# Editing a minibinder against a small secreted fungal protein

The target was a small secreted protein from leotiomyceta, or possibly one domain of it, and the binder was a 75-residue minibinder.

Target sequence: MKYTTIAALLSLTGGVFADLHNVAVCVTGRKYSEIGGTPFSVSYTWAKEFEMLPDATKCACEAYRNRNTGDKQWDQCPDCTFDGTYCNSAGWHIGGDEITYYCEKVCHAQGAEANPS

Starting design: QHPYKMTGERFFYRNKKGDIVDVMSYVAYYRNGTIRLEIFVAVRGKLFILEYRNLPASLDITRERVIELIELNVQ

Predicted complex (target, then binder):
């Protein structure tokens, strides 16, 4: 089967700051499954599945952009920008607890997921 | 326990159903000669997260390989 790549974007740095993220999304409907082995995987394999809530993600991203709770990396996200799918922070300002708070308590999602750090 | 390097890529492709698939893949490299691959797949309003641990560092993680994993495991 042929797959057509439409666009490729590189946005990563060699991040070393645990618990900080540059991409996050508000979600609901979490499901877990084990994928099972693949031809090249010799160990443990996971799948998680969620429904995305784009309106909640936009809401949380804007709320975090307006946050000022101090001087730590996660206390402000002046570059938080919603791209239609994810909230992005090129500066790695997104804290896991903080985005979860906005998704759950402010913007009516059941949780948040963020890229690994 | 801590990776000494992480790389990543974001790309889009069209699957055979005609959906636009938004992909973020991350590779963490460990000093014991293994890698961890984590793939975020946004498609049809759903997010799928695939994680493969303890892969040999000699394994070349290409965009084409990531697409193959998505097509195998994400319906």
């Amino acid at each position: 089967m042929k797959y057509t790549t439409i666009a490729a974007l590189l946005s990563l740095t060699g991040g070393v700051f645990a618990d900080l993220h540059n991409v996050a999304v508000c979600v609901t409907g979490r499901k877990y499954s084990e994928i099972g082995g693949t031809p090249f995987s010799v160990s443990y394999t996971w799948a998680k599945e969620f429904e995305m809530l784009p309106d909640a993600t936009k809401c949380a991203c804007e709320a975090y952009r307006n946050r000022n709770t101090g001087d730590k990396q996660w206390d402000q996200c002046p570059d938080c920008t919603f791209d239609g799918t994810y909230c992005n922070s090129a500066g790695w300002h997104i804290g896991g607890d903080e985005i979860t708070y906005y998704c759950e308590k402010v913007c009516h999602a059941q949780g948040a997921e963020a890229n690994p750090s | 326990q801590h990776p000494y390097k992480m790389t990543g890529e974001r790309f889009f492709y069209r699957n055979k159903k005609g959906d636009i698939v938004d992909v973020m893949s991350y590779v963490a490299y460990y000093r014991n000669g293994t890698i961890r691959l984590e793939i975020f797949v946004a498609v049809r309003g759903k997010l799928f997260i695939l994680e493969y641990r303890n892969l040999p560092a000699s394994l070349d993680i290409t965009r084409e390989r990531v697409i193959e994993l998505i097509e195998l495991n994400v319906q």

All structures and binding outcomes described here were computed, not measured.

The starting design laid its fourth strand alongside a target strand, with binder Gly45, Leu47, Ile49 and Glu51 making backbone hydrogen bonds to target Met52, Phe50, Lys48 and Trp46, respectively. Binder Lys46 added salt bridges to target Glu49 and Glu51. Further across the binder's sheet, Met24 touched target Val23, while Tyr26, Glu38 and Phe40 covered the target's Ala114 to Pro116. The binder's helix rested against target Ile35, Thr38 and Phe40.

Trial 1. In predicted binding, R14K, R44K and T62S together were neither a gain nor a loss, and the starting design was kept. Binder Lys14, on the first strand, reached target Met1, whereas positions 44 and 62 had no lasting contact before or after. All three edits preserved side-chain character at peripheral sites, which probably explains their tolerance.

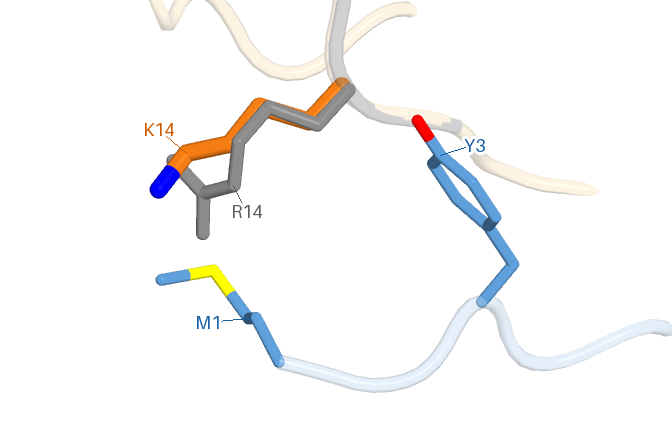
R14K near target Met1 and Tyr3, with the old binder laid onto the new pose, the old side chain gray, the new one orange and target residues blue. These views use one predicted model apiece and draw its polar contacts as dashes; the text counts only contacts that most of the models share.

Trial 2. Variant F48Q was predicted to preserve affinity and was not carried forward. On the binder's fourth strand, glutamine lay against target Glu49 just as phenylalanine had, suggesting that this charged neighbour had no need of an aromatic partner.

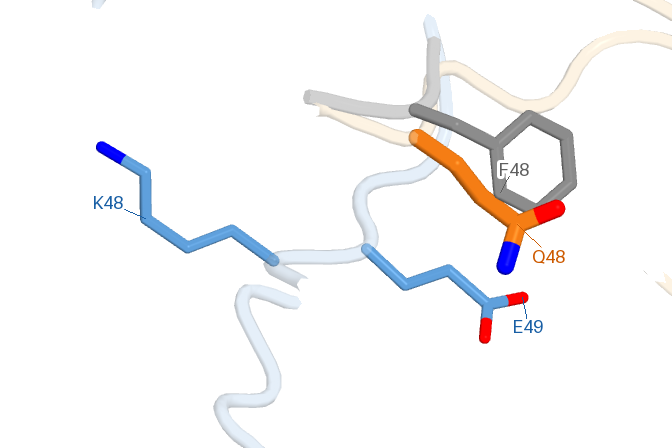
F48Q beside target Lys48 and Glu49.

Trial 3. In silico, Y52H with R53E raised affinity, and this variant became the best design so far. At the end of the fourth strand, binder His52 kept tyrosine's contacts with target Thr38 and Thr45. In the adjoining loop, binder Arg53 had hydrogen-bonded through its backbone to target Ser43, while Glu53 only grazed target Tyr44 and Trp46. These contacts did not explain the gain, and neither edit was tested alone.

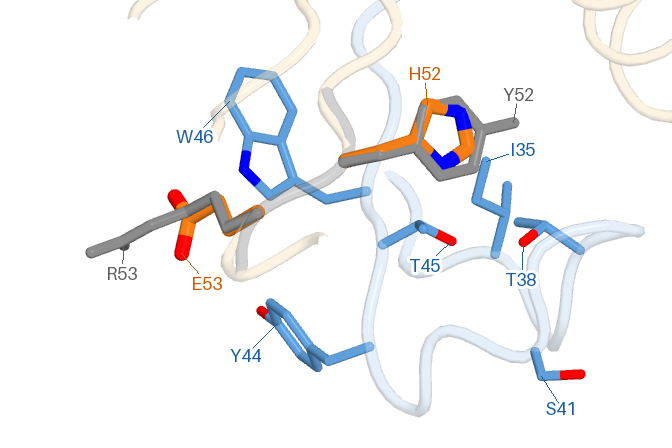
Y52H and R53E among target Thr38, Tyr44, Thr45 and Trp46.

Trial 4. Carrying K16M and N73Y, the binder formed a modelled interaction that matched that of the best design so far, so neither edit was kept. Binder Met16, in a loop, picked up target Met1 and Lys2. On the helix, Tyr73 retained target Ile35 and hydrogen-bonded to the backbone of target Gly37, but binder Leu69 lost target Thr38. The added contacts brought no clear benefit.

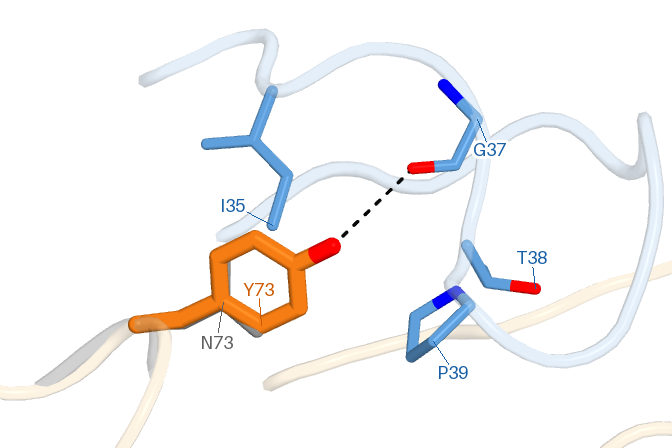
N73Y near target Ile35, Gly37, Thr38 and Pro39.

Trial 5. For predicted binding, L47R with E68M was a large step backward and was discarded. Binder Leu47 had nestled against target Phe50, Met52 and Glu113, while Glu68 on the helix had only brushed target Pro39. The variant could not be placed reliably on the target. Forcing a charge into leucine's largely hydrophobic site was a plausible cause, although E68M could have contributed.

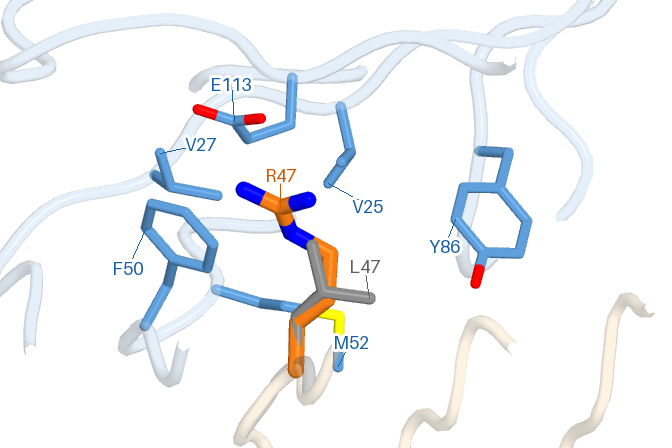
L47R, laid onto the earlier design's pose, among target Val25, Val27, Phe50, Met52 and Glu113.

Trial 6. The variant with M6F and L47A was predicted to lower affinity sharply and was dropped. Again, no dependable bound arrangement emerged. Alanine removed most of the side chain that had met target Phe50 and Met52, so this site may need bulk as well as hydrophobicity. The new ring at binder position 6, where methionine had touched target Val16, remained another possible cause.

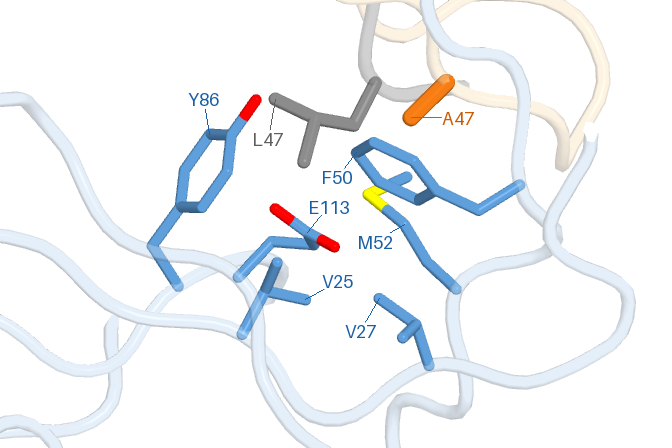
L47A among target Phe50, Met52, Tyr86 and Glu113.

Trial 7. In silico, E38K with E53L lowered affinity, and the pair was set aside. Binder Lys38, on the third strand, still met target Pro116, and Leu53 skimmed target Tyr44 and Trp46 much as glutamate had. The contacts offered little explanation, though both edits removed a negative charge and electrostatics may have mattered.

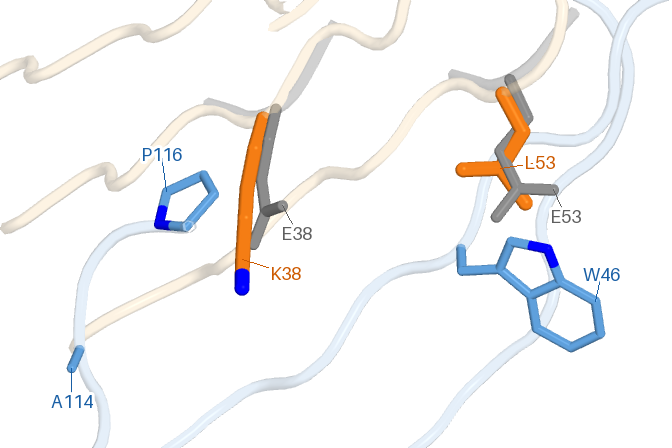
E53L and E38K with target Trp46, Ala114 and Pro116.

Trial 8. With L59V, the binder's computed interaction was about as strong as that of the best design so far, which stayed in place. The shorter valine still reached target Phe40 from its loop, and binder Leu55 joined it there. Either branched hydrophobic side chain seemed adequate against that ring.

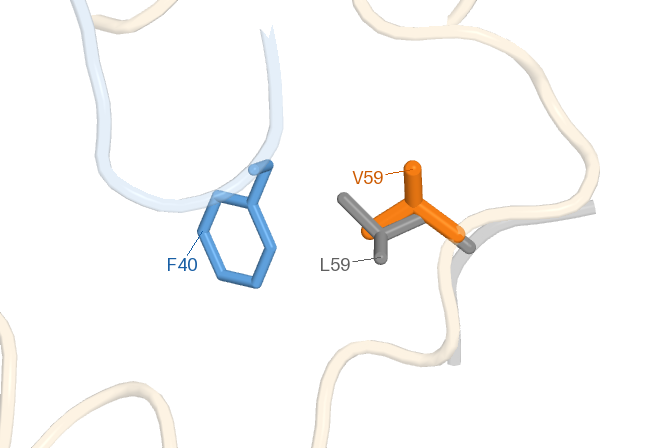
L59V against target Phe40, with the old binder laid onto the new pose.

Trial 9. In terms of modelled binding, M6T was neither a gain nor a loss and was not retained. Binder Met6, on the first strand, had rested on target Val16, whereas threonine made only glancing contact with target Ser11 and Leu12. A long hydrophobic side chain therefore appeared dispensable here.

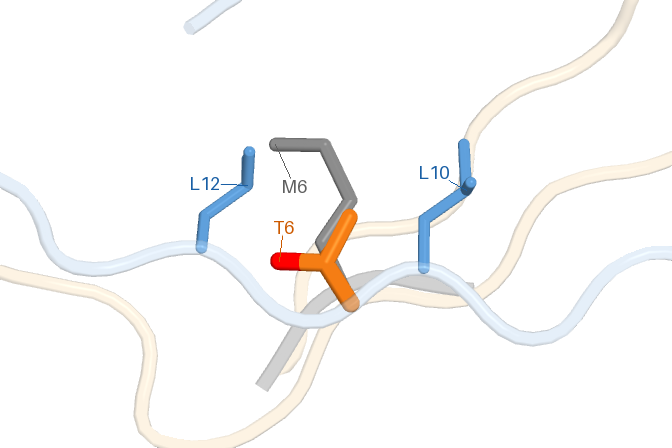
M6T near target Leu10 and Leu12, with the old binder laid onto the new pose.

Trial 10. The variant with A42V and E68Y was predicted to be strongly affinity-lowering and was rejected. Binder Val42, on the third strand, kept alanine's contact with target Met52 and added Thr85, while binder Tyr68 pressed more fully on target Pro39. Meanwhile, binder Asp22 lost its hydrogen bond to target Thr85, and binder His52 and Arg65 lost target Thr38 and Phe40, respectively. Extra bulk at either site may have displaced neighbouring contacts.

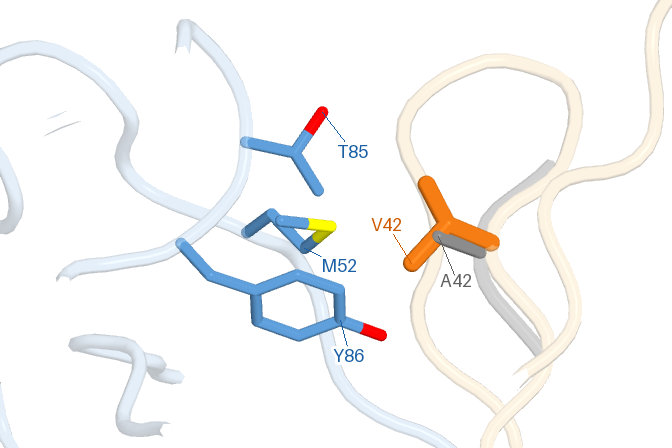
A42V beside target Met52, Thr85 and Tyr86.

Trial 11. In silico, F40W raised affinity and was carried forward into the best design so far. Binder Phe40, on the third strand, had contacted target Tyr86, Ala114 and Asn115. Tryptophan held those contacts and extended to target Glu113, and a salt bridge appeared between binder Glu51 and target Lys48. This lone edit earned the credit, probably because its larger ring covered the patch more completely.

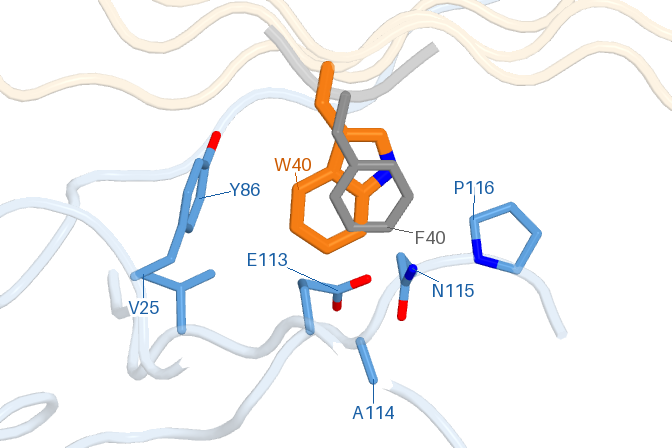
F40W against target Tyr86, Glu113, Ala114 and Asn115.

Trial 12. Carrying E53D and N73F, the binder was expected to hold the target about as well as the best design so far, and neither edit was adopted. In that design, binder Glu53 made backbone hydrogen bonds to target Ser43 and Tyr44, whereas Asp53 had no persistent contact. Binder Phe73 kept target Ile35 and added Thr38. The effects may have cancelled, or both may have been small.

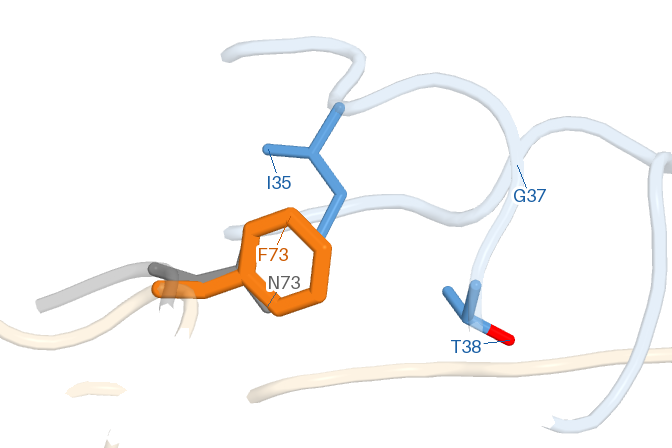
N73F near target Ile35, Gly37 and Thr38.

Trial 13. In predicted binding, P3H, Y29P and W40L were a step backward and were not kept. Binder positions 3 and 29 had no stable target contact in either form. Leu40 kept target Tyr86 and Asn115 but gave up Glu113 and Ala114, and the binder shifted. This fitted a preference for a large ring at position 40, although proline could also have disturbed the binder's second strand.

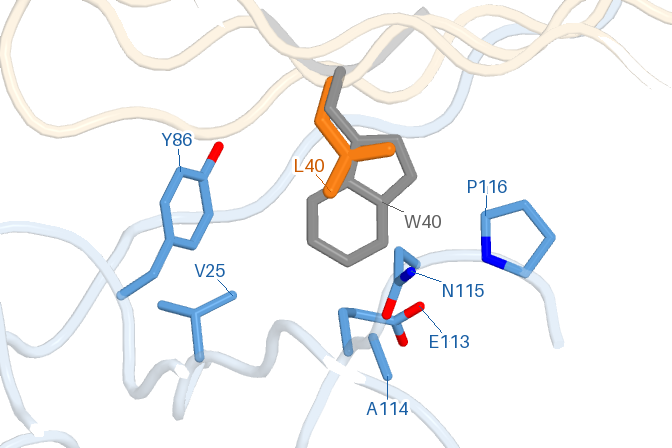
W40L with target Tyr86, Glu113, Ala114 and Asn115.

Trial 14. The variant with T7S, F12I and L50K was computed to be affinity-lowering and was left behind. On the first strand, binder Ser7 grazed target Leu12, and Ile12 added backbone hydrogen bonds to target Ile6 and Ala7. On the fourth, Lys50 barely reached target Ala47, where leucine had packed, and binder Glu51 lost its salt bridge. Poorer packing there may have outweighed the new bonds, but no edit was isolated.

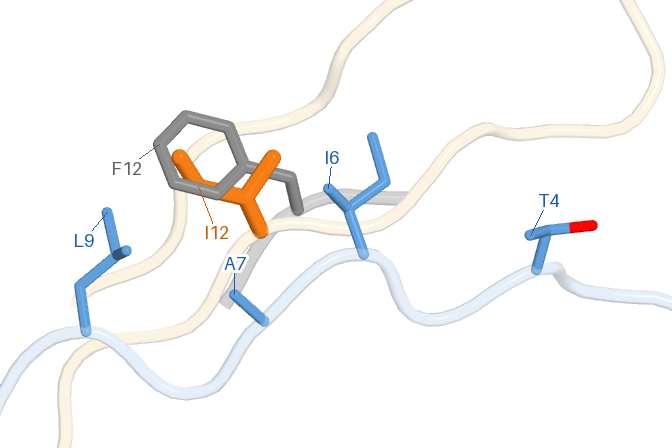
F12I beside target Thr4, Ile6, Ala7 and Leu9.

Trial 15. In silico, Y4E, L47R and L50N greatly reduced affinity, and all were discarded. Binder position 4 stayed off the interface. Arg47 kept only target Met52, losing the backbone bond to target Phe50, and Asn50 let go of target Ala47. The binder moved, and its Lys46 salt bridges and Ile49 backbone bond disappeared. Replacing both leucines with polar residues probably undermined the strand pairing.

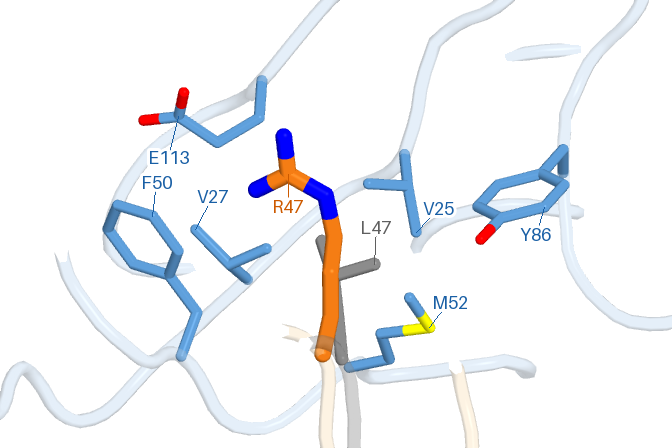
L47R among target Phe50, Met52, Tyr86 and Glu113.

Trial 16. With M24L, the binder formed a weaker modelled interaction than the best design so far, so methionine stayed. On the second strand, binder Met24 had touched both target Val23 and Tyr86, but leucine reached only Tyr86. The binder repositioned, and its Arg10 lost the salt bridge to target Asp83. Though similarly hydrophobic, leucine is shorter and branched, and may have lacked the necessary reach.

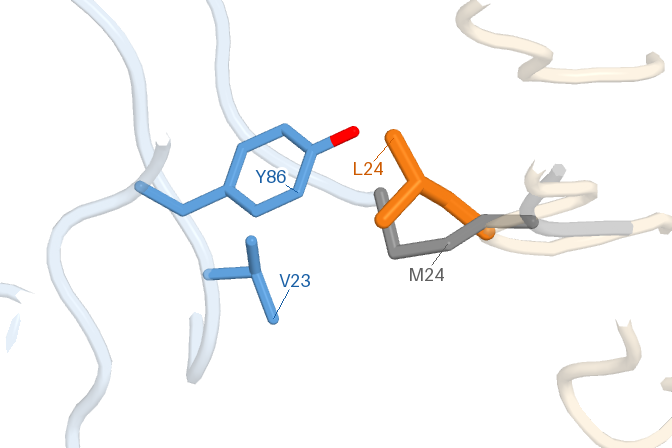
M24L with target Val23 and Tyr86.

Trial 17. For predicted binding, A28L, E51P and H52Y together were an improvement and gave the new best design so far. Binder Leu28, on the second strand, reached target Pro116, which alanine had not. Pro51 traded a backbone bond to target Trp46 and the salt bridge to target Lys48 for packing against target Thr45 and Trp46. The restored Tyr52 met target Ile35 and Thr38, giving up histidine's hydrogen bond to target Thr45. Added nonpolar contact may have outweighed the polar losses, though the credit could not be divided.

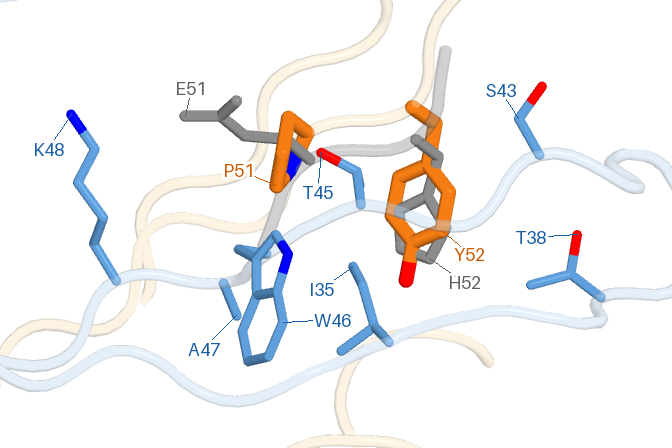
E51P and H52Y among target Ile35, Thr38, Thr45, Trp46 and Lys48.

Trial 18. The variant with N15Y and Y52I was predicted to lose a great deal of affinity and was dropped. Binder position 15 lost only a faint contact with target Tyr3, but Ile52 lost both target Ile35 and Thr38. The binder settled differently, breaking its Arg10 salt bridge. Position 52 seemed the likelier cause, since tyrosine and histidine had both reached target Thr38 and the branched isoleucine did not.

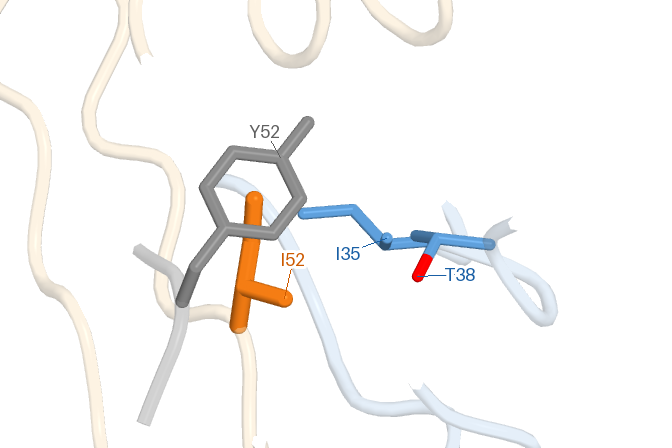
Y52I near target Ile35 and Thr38.

Trial 19. In silico, M24F, L69H and N73E left affinity essentially unchanged and were not adopted. Binder Phe24 touched target Tyr86 and, unlike leucine, retained target Val23, consistent with a need for reach. On the helix, His69 preserved leucine's contacts with target Thr38 and Phe40, while Glu73 loosened the contact with target Ile35. This part of the helix appeared tolerant of polar side chains.

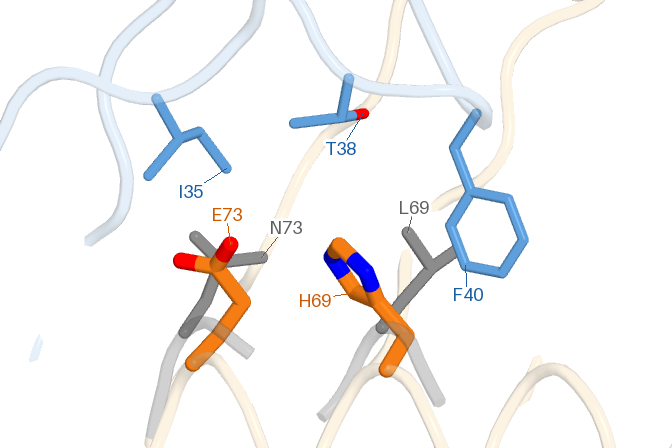
L69H and N73E beside target Ile35, Thr38 and Phe40.

The best design overall came from trial 17 and was predicted to bind far better than the start, with a confidently modelled interface. It carried A28L, F40W, E51P and R53E, position 52 having returned to tyrosine.

Final design: QHPYKMTGERFFYRNKKGDIVDVMSYVLYYRNGTIRLEIWVAVRGKLFILPYENLPASLDITRERVIELIELNVQ

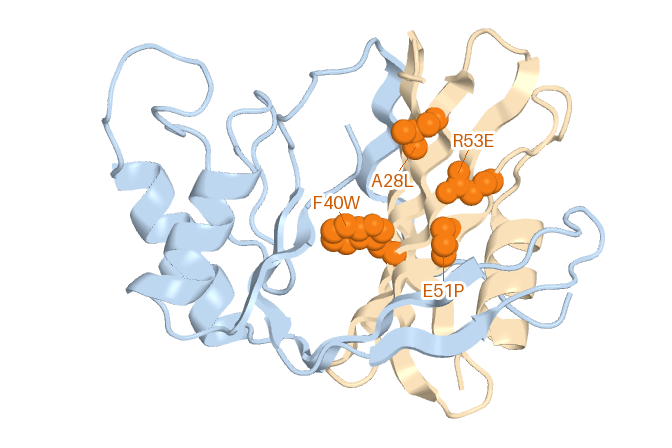
The whole final complex, with the target pale blue, the binder pale orange and the side chains that differ from the start as orange spheres.

The predictions favored a binder whose fourth strand paired with target Lys48 to Met52, with binder Leu47 against target Phe50 and Met52 and binder Lys46 beside the target's glutamates. They favored a large aromatic at binder position 40, where tryptophan gave the only gain traceable to one edit. Binder position 24 appeared to need enough reach for target Val23, as methionine or phenylalanine had, and position 52 a ring such as tyrosine or histidine. Binder Leu28, Pro51 and Glu53 were favored only as parts of combinations.

The edits tried at binder positions 48, 59, 69 and 73 made little predicted difference. The predictions argued against leucine at position 24 and, less certainly because other edits came along, against arginine or alanine at 47, polar residues at 50, leucine at 40, isoleucine at 52, added bulk at 42 and 68, and removing the acids at 38 and 53 together. Overall, they favored keeping the paired strand and its hydrophobic neighbours intact over adding contacts at the edges.